# Mutating an antibody against a bacterial beta flower domain

The target is a bacterial 4-fold beta flower domain-containing protein, or possibly one domain of it.

Target sequence: MVKIDGNNVYRGAEKIGFISGNYIYDQDGDKAGYFEDNYIYDREGNRQAYIQEDYLESYSGSSSKVSLDKINESVEGGVLSEIGRCAVYLLLGD

Starting antibody Fv, with heavy and light chains each numbered sequentially: VH: EVQLVESGGGLVQPGGSLRLSCAASGFTIIDYDMHWVRQSPGKGLEWVARILPFNGLKRYADSVKGRFTISADTSKNTAYLQMNSLRAEDTAIYYCSRALQISPYNLAYWGQGTLVTVSS VL: DIQMTQSPILLSASVGDRVTITCRASQDVMAVLAWYQQRTNGSPRLLIYSYNKLASGVPSRFSGSRSGTDFTLTISSLQPEDEADYYCQQGVSTPATFGAGTKVEIK

In silico complex, binder last:
């Protein structure tokens, strides 16, 4: 369970990162990745995942996918776009 | 062997139109970001447009938005740039480029370029 | 848009010299920085992506490094075939943007 409060992202009482614009930052204050369109990118600019229908799907190298319902259960709070919530889930969550 | 061959450049008057083609071989374009990048003495290298043919996602530089259209025909393995309302500042060598597989802007393969001259 | 500022504009060096070209981004681009080589009458060629990864077929005398928003391309021992223009490019934000280029000449 990850909780978003304002721009800050928590696991329990621990701040594990934050969001600024379309960027996801880790707990060290470094950019972990970003999102643009329906894609999520790592810090090297490589596509990691994208939203298709009701799923977040891996972009390459895997057939794994996660339902958006499961992501919405795993990420609580905050006012983020659908892709933004997926980016928090993927880049900061479990 | 990956190859990209541009065509369709030439001399055109201001306000005119041209259609550039980028014929690809050695890979199928559906899975790769395809780009147009232009080069001129005044502005150097300037990114123009990209398309991901898999889902038709397109992006344009502000300087060409509304006048240029990027497209792809996966059955012909070819990308296109339709250029309308051409201006003198559009004069450049136009390159077609293919990105690396999972990153949209690492431009790993380039064609030889096609010259577009916009002059009255 | 993210501005990419290269220096020097022109660099003249001898075969065997260590050559360093710098590129500064106007804002943080993470690791999303590429270097291109363009020889006279040629097309651009990807040398380095992700700021320090060599593209396929690029000789090991080329390397890249980063300090914050400052990026460096190094040629450890300049060869005659390295005479070219070199461009940096950020790819984190659309539009992707290039530096103005650095011309490397052999004395």
């Amino acid at each position: 369970m990850v909780k978003i409060d304002g721009n800050n992202v928590y696991r329990g009482a621990e701040k594990i990162g934050f969001i600024s614009g379309n960027y996801i930052y880790d707990q060290d204050g470094d950019k972990a990745g970003y999102f643009e369109d329906n894609y999520i990118y790592d810090r090297e600019g490589n596509r990691q995942a994208y939203i298709q229908e009701d799923y977040l799907e891996s972009y390459s190298g895997s057939s794994s996918k996660v339902s958006l319902d499961k992501i919405n259960e795993s990420v609580e709070g905050g006012v983020l776009s659908e892709i933004g919530r997926c980016a928090v889930y993927l880049l900061l969550g479990d | 062997e990956v190859q990209l061959v541009e065509s369709g450049g030439g001399l055109v008057q201001p306000g005119g139109s041209l259609r550039l083609s980028c014929a690809a071989s050695g890979f199928t374009i559906i899975d790769y970001d395809m780009h147009w990048v232009r080069q001129s003495p005044g502005k150097g290298l300037e990114w123009v447009a990209r398309i991901l043919p898999f889902n038709g996602l397109k992006r344009y530089a502000d300087s060409v938005k509304g006048r240029f259209t990027i497209s792809a025909d996966t059955s012909k393995n070819t990308a296109y740039l339709q250029m309308n309302s051409l201006r003198a500042e559009d004069t450049a060598i136009y390159y077609c480029s293919r990105a690396l597989q999972i990153s949209p802007y690492n431009l790993a393969y380039w064609g030889q370029g096609t010259l577009v001259t916009v002059s009255s | 848009d993210i501005q990419m500022t290269q220096s020097p504009i022109l660099l003249s060096a001898s075969v065997g010299d260590r050559v360093t070209i710098t590129c500064r981004a106007s804002q943080d681009v993470m690791a999303v920085l590429a270097w291109y080589q363009q020889r006279t009458n040629g097309s651009p060629r990807l040398l380095i992506y992700s700021y320090n990864k060599l593209a396929s077929g690029v000789p090991s005398r080329f390397s890249g490094s980063r300090s914050g928003t400052d990026f460096t391309l190094t040629i450890s021992s300049l060869q005659p075939e390295d005479e070219a223009d070199y461009y940096c490019q950020q790819g984190v934000s659309t539009p992707a943007t290039f530096g103005a280029g650095t011309k490397v000449e052999i004395k």

All structures and outcomes here are computational predictions, not measurements.

## 1. Heavy Arg59Asp and light Asp28Glu

Problem: In which direction does predicted binding move with heavy Arg59Asp and light Asp28Glu?

Solution: Sharply downward. In the starting design, our first baseline, heavy Arg59 in CDR-H2 forms a salt bridge with target Asp37. Light Asp28 in CDR-L1 forms another with target Lys31, also packing against it and hydrogen bonding to it through the backbone.

The variant cannot be placed reliably on the target. Aspartate at heavy 59 may repel target Asp37, and the longer glutamate may fit poorly beside target Lys31, but their effects cannot be separated. The baseline stays.

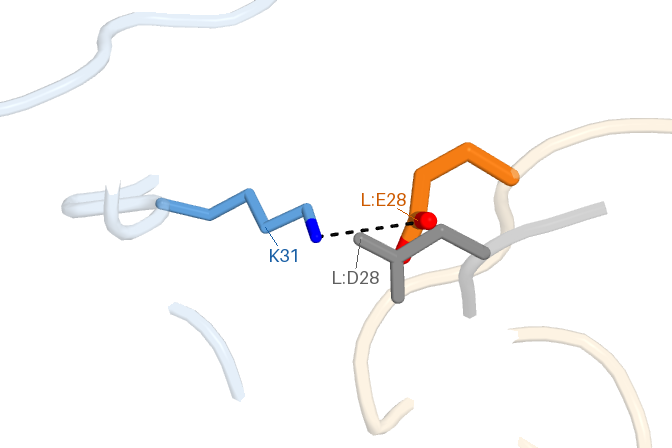
Light Asp28Glu beside target Lys31, with the old side chain in gray, the new one in orange and target residues in blue. Only one of the repeated predictions is pictured each time, with dashes for its possible hydrogen bonds; the discussion ignores those that don't recur across predictions.

## 2. Light Ser50Pro and Thr94Asn

Problem: What is the expected binding outcome of light Ser50Pro with light Thr94Asn?

Solution: Probably diminished binding. In CDR-L2, proline rests against target Glu44 just as serine does. In CDR-L3, asparagine only grazes target Glu36, like the threonine it replaces. Light Tyr49 even gains a hydrogen bond to the backbone of target Glu44, so the contacts do not explain the decline. Neither mutation is kept.

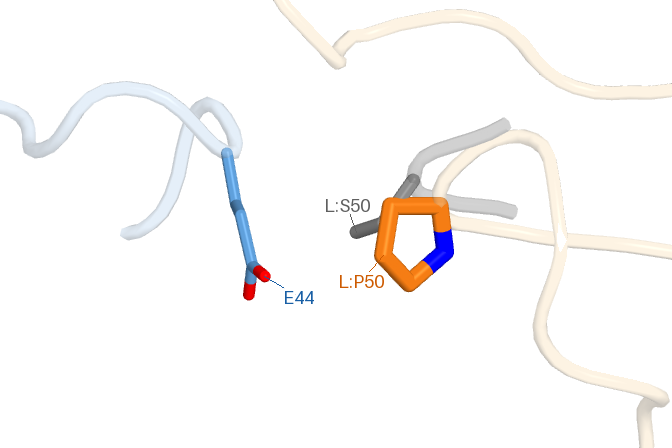
Light Ser50Pro next to target Glu44.

## 3. Heavy Ile102Gly

Problem: Is the heavy Ile102Gly variant predicted to gain or lose affinity?

Solution: It gains predicted affinity. Heavy Ile102 in CDR-H3 packs against target loop residues Asn46 and Tyr59, while its backbone hydrogen bonds to the backbone of target Arg47. Glycine gives up the packing but keeps that bond.

New hydrogen bonds join heavy Ser103 to target Asn46 and light Thr94 to target Glu36. Removing a bulky, branched side chain plausibly lets the loops settle into a better fit. This variant becomes the baseline.

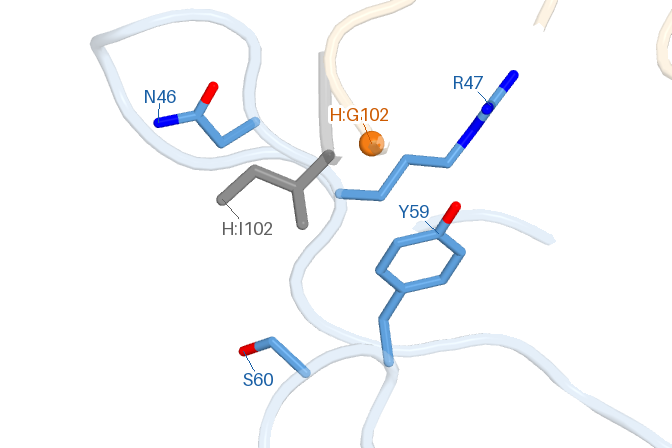
Heavy Ile102Gly with target Asn46, Arg47, Tyr59 and Ser60.

## 4. Heavy Arg59Gln and Gly102Ser

Problem: Which way does modelled binding shift with heavy Arg59Gln and heavy Gly102Ser?

Solution: Steeply downward, with no trustworthy pose. Neutral glutamine cannot reproduce the salt bridge from heavy Arg59 to target Asp37. Serine adds a side chain and restricts the backbone where heavy Gly102 bonds to target Arg47. Either change could be responsible, and both are dropped.

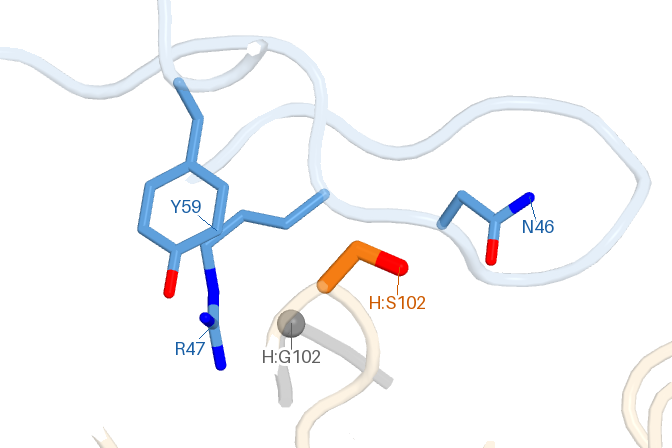
Heavy Gly102Ser near target Asn46, Arg47 and Tyr59.

## 5. Heavy Asp33Trp

Problem: What should we expect of binding after heavy Asp33Trp?

Solution: Probably much weaker binding. Heavy Asp33 in CDR-H1 forms a salt bridge with target Arg47, and with tryptophan there the complex has no dependable pose. Tryptophan can stack on arginine in other settings, but this spot appears to favor a small, negatively charged partner. Lost charge and added bulk may both matter. The baseline keeps its aspartate.

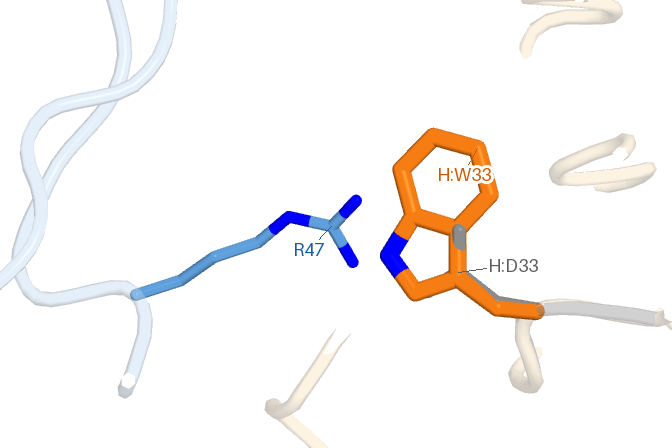
Heavy Asp33Trp laid onto the baseline's pose, beside target Arg47.

## 6. Heavy Leu52Arg and light Asp28Gly

Problem: Do heavy Leu52Arg and light Asp28Gly raise or lower predicted affinity?

Solution: They lower it greatly in the model, which finds no convincing arrangement. Heavy Leu52 in CDR-H2 brushes target Tyr39 and Arg47, so arginine could bring like charges together. Light Asp28 packs on target Lys31 and bonds to it through the backbone; glycine removes the side chain and may loosen the loop. Neither explanation is tested separately, and the baseline holds.

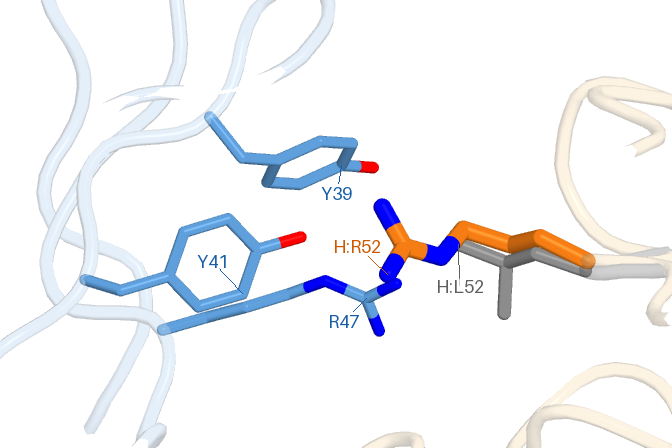
Heavy Leu52Arg laid onto the baseline's pose, with target Tyr39, Tyr41 and Arg47.

## 7. Heavy Lys58Thr and light Ala31Asp

Problem: In which direction do heavy Lys58Thr and light Ala31Asp move computed binding?

Solution: Upward. Heavy position 58 in CDR-H2 makes no lasting target contact with either side chain. Light Ala31 in CDR-L1 packs on target Glu44 and shares a backbone hydrogen bond with target Arg43. Aspartate preserves these and adds packing and a salt bridge with Arg43, although it sits near the negative charge of Glu44.

Light Asp28 trades its packing and backbone bond from target Lys31 to Tyr23, and also hydrogen bonds to target Tyr25. Heavy Leu57 loses its packing on target Asp37. The new salt bridge is a plausible source of the gain, but this variant cannot apportion credit. Both mutations enter the baseline.

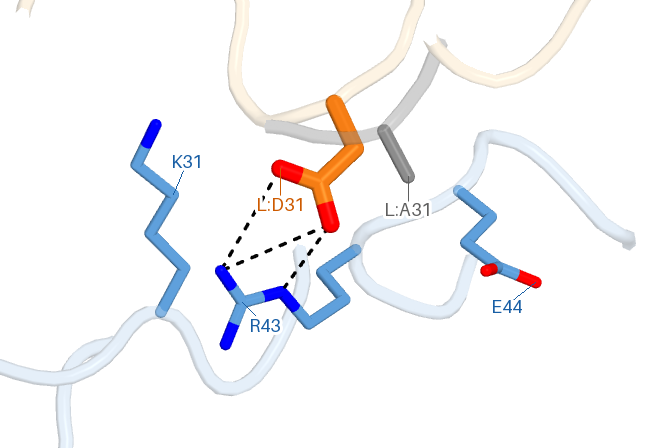
Light Ala31Asp among target Lys31, Arg43 and Glu44.

## 8. Heavy Arg59Pro

Problem: What is the likely binding outcome of heavy Arg59Pro?

Solution: Binding is predicted to diminish greatly. Proline loses the salt bridge to target Asp37 and has no consistent contact of its own. Heavy Arg50, also in CDR-H2, loses its salt bridges to target Glu36 and Asp37. In this baseline, leaving that acidic patch unpaired seems costly, so the mutation is not adopted.

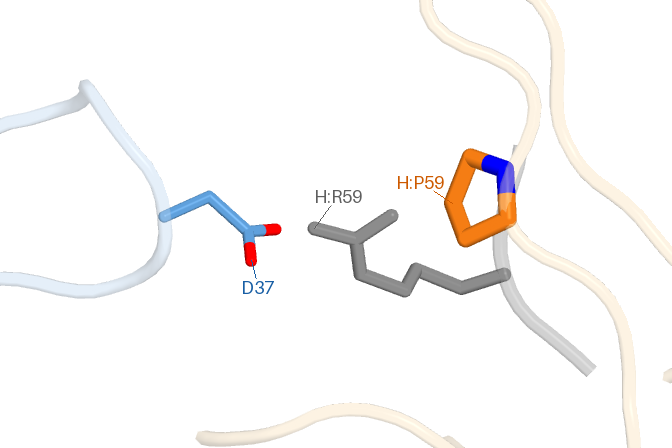
Heavy Arg59Pro beside target Asp37.

## 9. Heavy Gly102Asp

Problem: Does the heavy Gly102Asp variant gain or lose affinity in the model?

Solution: It loses predicted affinity. Aspartate retains the backbone bond to target Arg47 and adds packing on target Tyr59, but forms no salt bridge. Isoleucine also packs on that tyrosine and also fares worse than glycine. This suggests that room or backbone freedom matters more here than side-chain contact. Glycine stays.

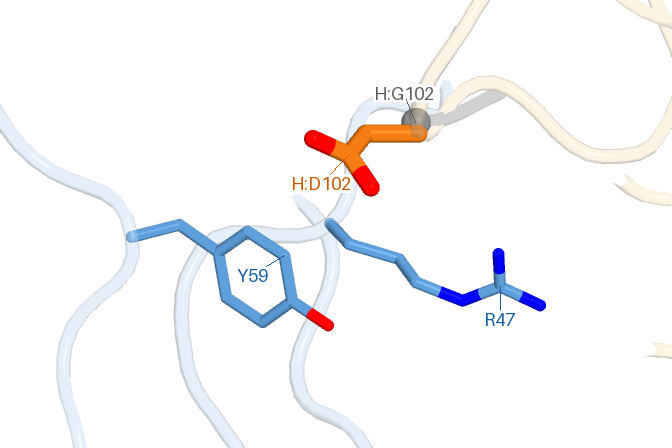
Heavy Gly102Asp with target Arg47 and Tyr59.

## 10. Heavy Asn55Asp and Arg59Pro

Problem: Which way does predicted binding go with heavy Asn55Asp and heavy Arg59Pro together?

Solution: Upward. In CDR-H2, heavy Asn55 hydrogen bonds to Tyr39 on a target strand. Aspartate keeps the bond and also packs against the tyrosine, while heavy Leu57 shifts its packing from target Tyr39 to Asp37. As in variant 8, proline makes no stable contact, and the salt bridges from heavy positions 50 and 59 disappear.

Since Arg59Pro alone does badly on this same baseline, Asn55Asp makes the difference, at least alongside proline. A carboxylate may accept the tyrosine's hydrogen bond more strongly, though the contacts hardly explain such a large reversal. Both mutations join the baseline.

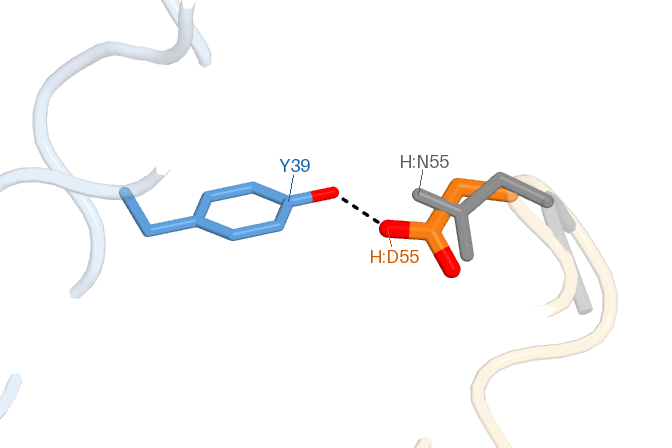
Heavy Asn55Asp next to target Tyr39.

## 11. Heavy Pro104Glu and light Asp28Leu

Problem: What binding outcome is expected from heavy Pro104Glu with light Asp28Leu?

Solution: Probably a severe loss of binding, and no reliable pose emerges. Heavy Pro104 in CDR-H3 packs on target Tyr41 and Arg47; glutamate replaces its compact ring with a flexible, charged chain. Leucine at light 28 can supply neither aspartate's hydrogen bond to target Tyr25 nor its salt bridge to target Lys31. Either loss might suffice, and the baseline is unchanged.

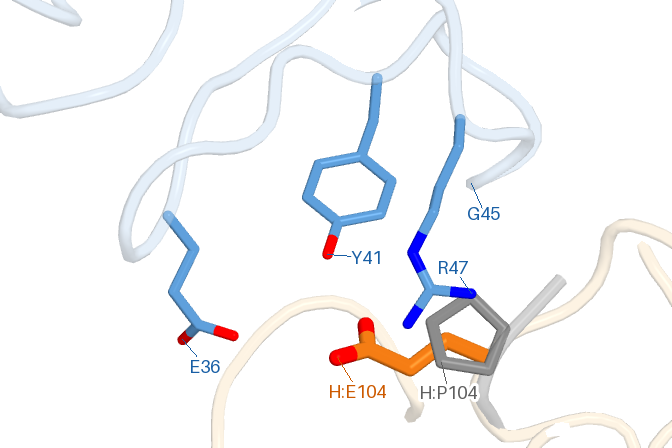
Heavy Pro104Glu laid onto the baseline's pose, with target Glu36, Tyr41, Gly45 and Arg47.

## 12. Light Ser93Tyr

Problem: Is affinity predicted to rise or fall with light Ser93Tyr?

Solution: It is predicted to fall. Light Ser93 in CDR-L3 lies at the edge of contact with target Glu36, whereas tyrosine packs against target Asn22, Tyr23, Tyr34 and Glu36. The added contact does not account for the decline, though the ring may crowd the site or shield polar groups from water. Serine is retained.

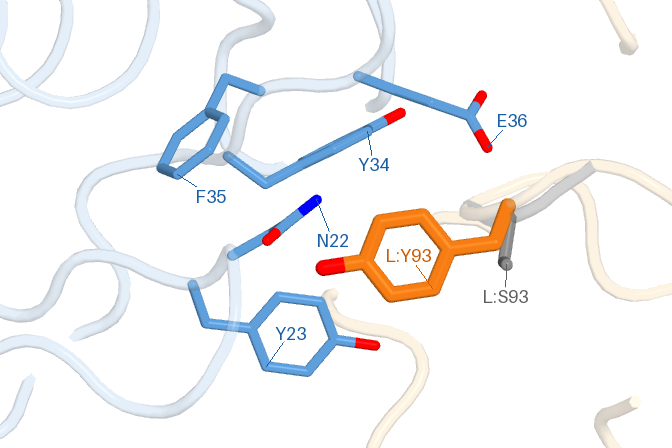
Light Ser93Tyr with target Asn22, Tyr23, Tyr34, Phe35 and Glu36.

## 13. Light Asp31Gln

Problem: In which direction does modelled binding change with light Asp31Gln?

Solution: Far downward. Glutamine keeps the backbone bond to target Arg43 and the packing on target Arg43 and Glu44. It removes the like-charge pairing with Glu44, but also the salt bridge to Arg43. Light Asp28 lets go of target Tyr23 and Tyr25 and resumes its packing and backbone bond with target Lys31.

This single mutation supports the reading of variant 7: aspartate at light 31 seems both to pair with the arginine and to help position CDR-L1. It remains in the baseline.

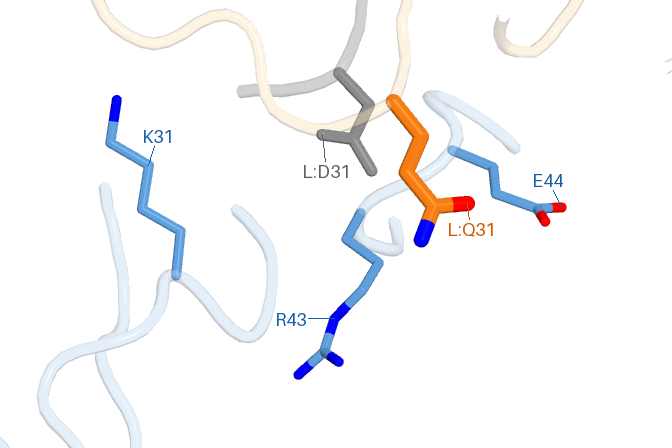
Light Asp31Gln among target Lys31, Arg43 and Glu44.

## 14. Heavy Pro104Ser and light Met30Thr

Problem: What do we expect for binding with heavy Pro104Ser and light Met30Thr?

Solution: Probably greatly diminished binding, with the antibody's placement uncertain. Light Met30 in CDR-L1 nestles among target Tyr23, Tyr25, Lys31, Gly33, Tyr34 and Arg43, a space that short, branched threonine is unlikely to fill. Serine removes the proline ring that lies against target Tyr41 and Arg47. Both changes reduce nonpolar surface, so neither can be singled out. The baseline stands.

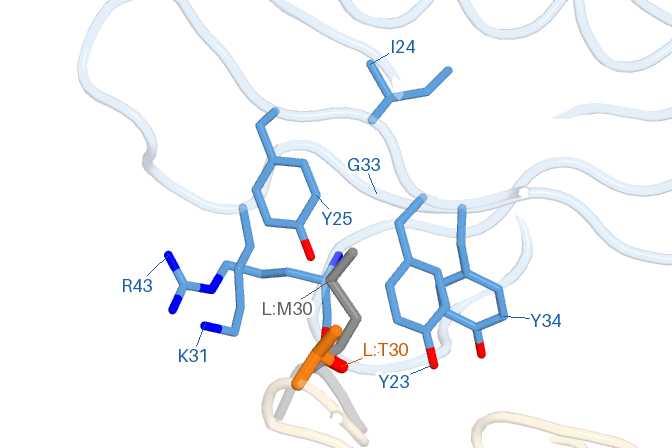
Light Met30Thr laid onto the baseline's pose, with target Tyr23, Ile24, Tyr25, Lys31, Gly33, Tyr34 and Arg43.

## 15. Heavy Phe54Leu

Problem: Does heavy Phe54Leu gain or lose predicted affinity?

Solution: Neither; predicted affinity is about the same. Heavy Phe54 in CDR-H2 only skims target Tyr39 and Tyr50, and leucine makes no persistent contact. The aromatic ring apparently contributes little. The baseline keeps phenylalanine.

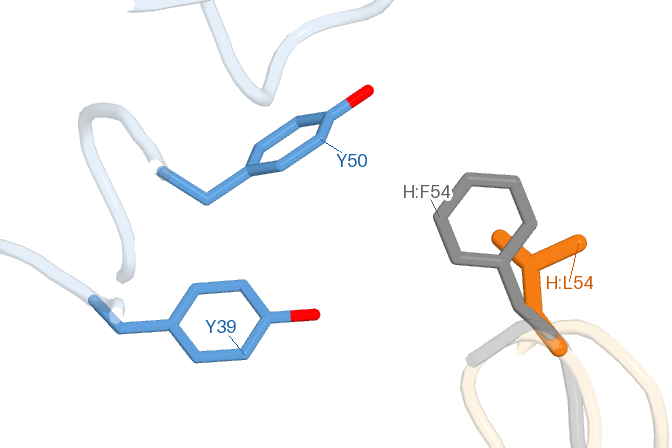
Heavy Phe54Leu near target Tyr39 and Tyr50.

## What the predictions favor

The best design is variant 10, which carries heavy Asn55Asp, Lys58Thr, Arg59Pro and Ile102Gly with light Ala31Asp. Its interface is modelled with confidence, and its predicted binding is far better than the starting design's.

Final sequence: VH: EVQLVESGGGLVQPGGSLRLSCAASGFTIIDYDMHWVRQSPGKGLEWVARILPFDGLTPYADSVKGRFTISADTSKNTAYLQMNSLRAEDTAIYYCSRALQGSPYNLAYWGQGTLVTVSS VL: DIQMTQSPILLSASVGDRVTITCRASQDVMDVLAWYQQRTNGSPRLLIYSYNKLASGVPSRFSGSRSGTDFTLTISSLQPEDEADYYCQQGVSTPATFGAGTKVEIK

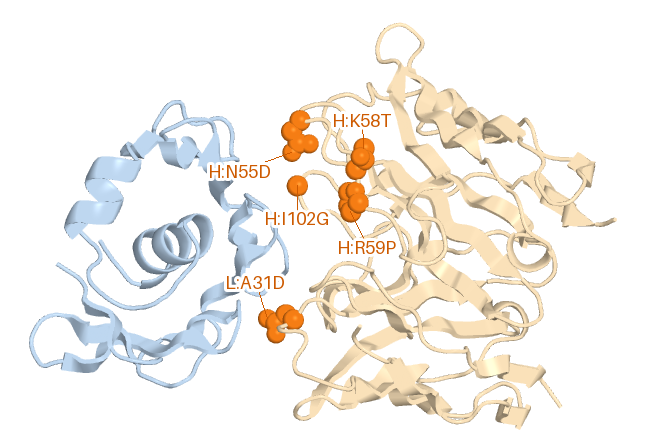
The final complex, with the target in pale blue, the binder in pale orange and side chains that differ from the start as orange spheres.

The predictions favor well-placed aspartates: heavy Asp33 against target Arg47, light Asp31 against target Arg43, and heavy Asp55 against target Tyr39, the last tested only with heavy Pro59. In CDR-H3 they favor glycine at heavy 102, whose backbone bonds to target Arg47 while heavy Ser103 bonds to target Asn46.

The modelled interface also rests on light Asp28 at target Tyr23, Tyr25 and Lys31, light Met30 among the target's tyrosines, and heavy Pro104 on target Tyr41 and Arg47. Keeping them is prudent, although they are only ever replaced in paired mutations. Light Lys53 supplies a positive partner for target Glu44, and light Thr94 a hydrogen-bonding one for target Glu36.

The predictions argue against bulky rings at heavy 33 or light 93, larger residues at heavy 102, and a neutral replacement for light Asp31. They also discourage giving up heavy Arg59's salt bridge to target Asp37 without a compensating change such as heavy Asn55Asp.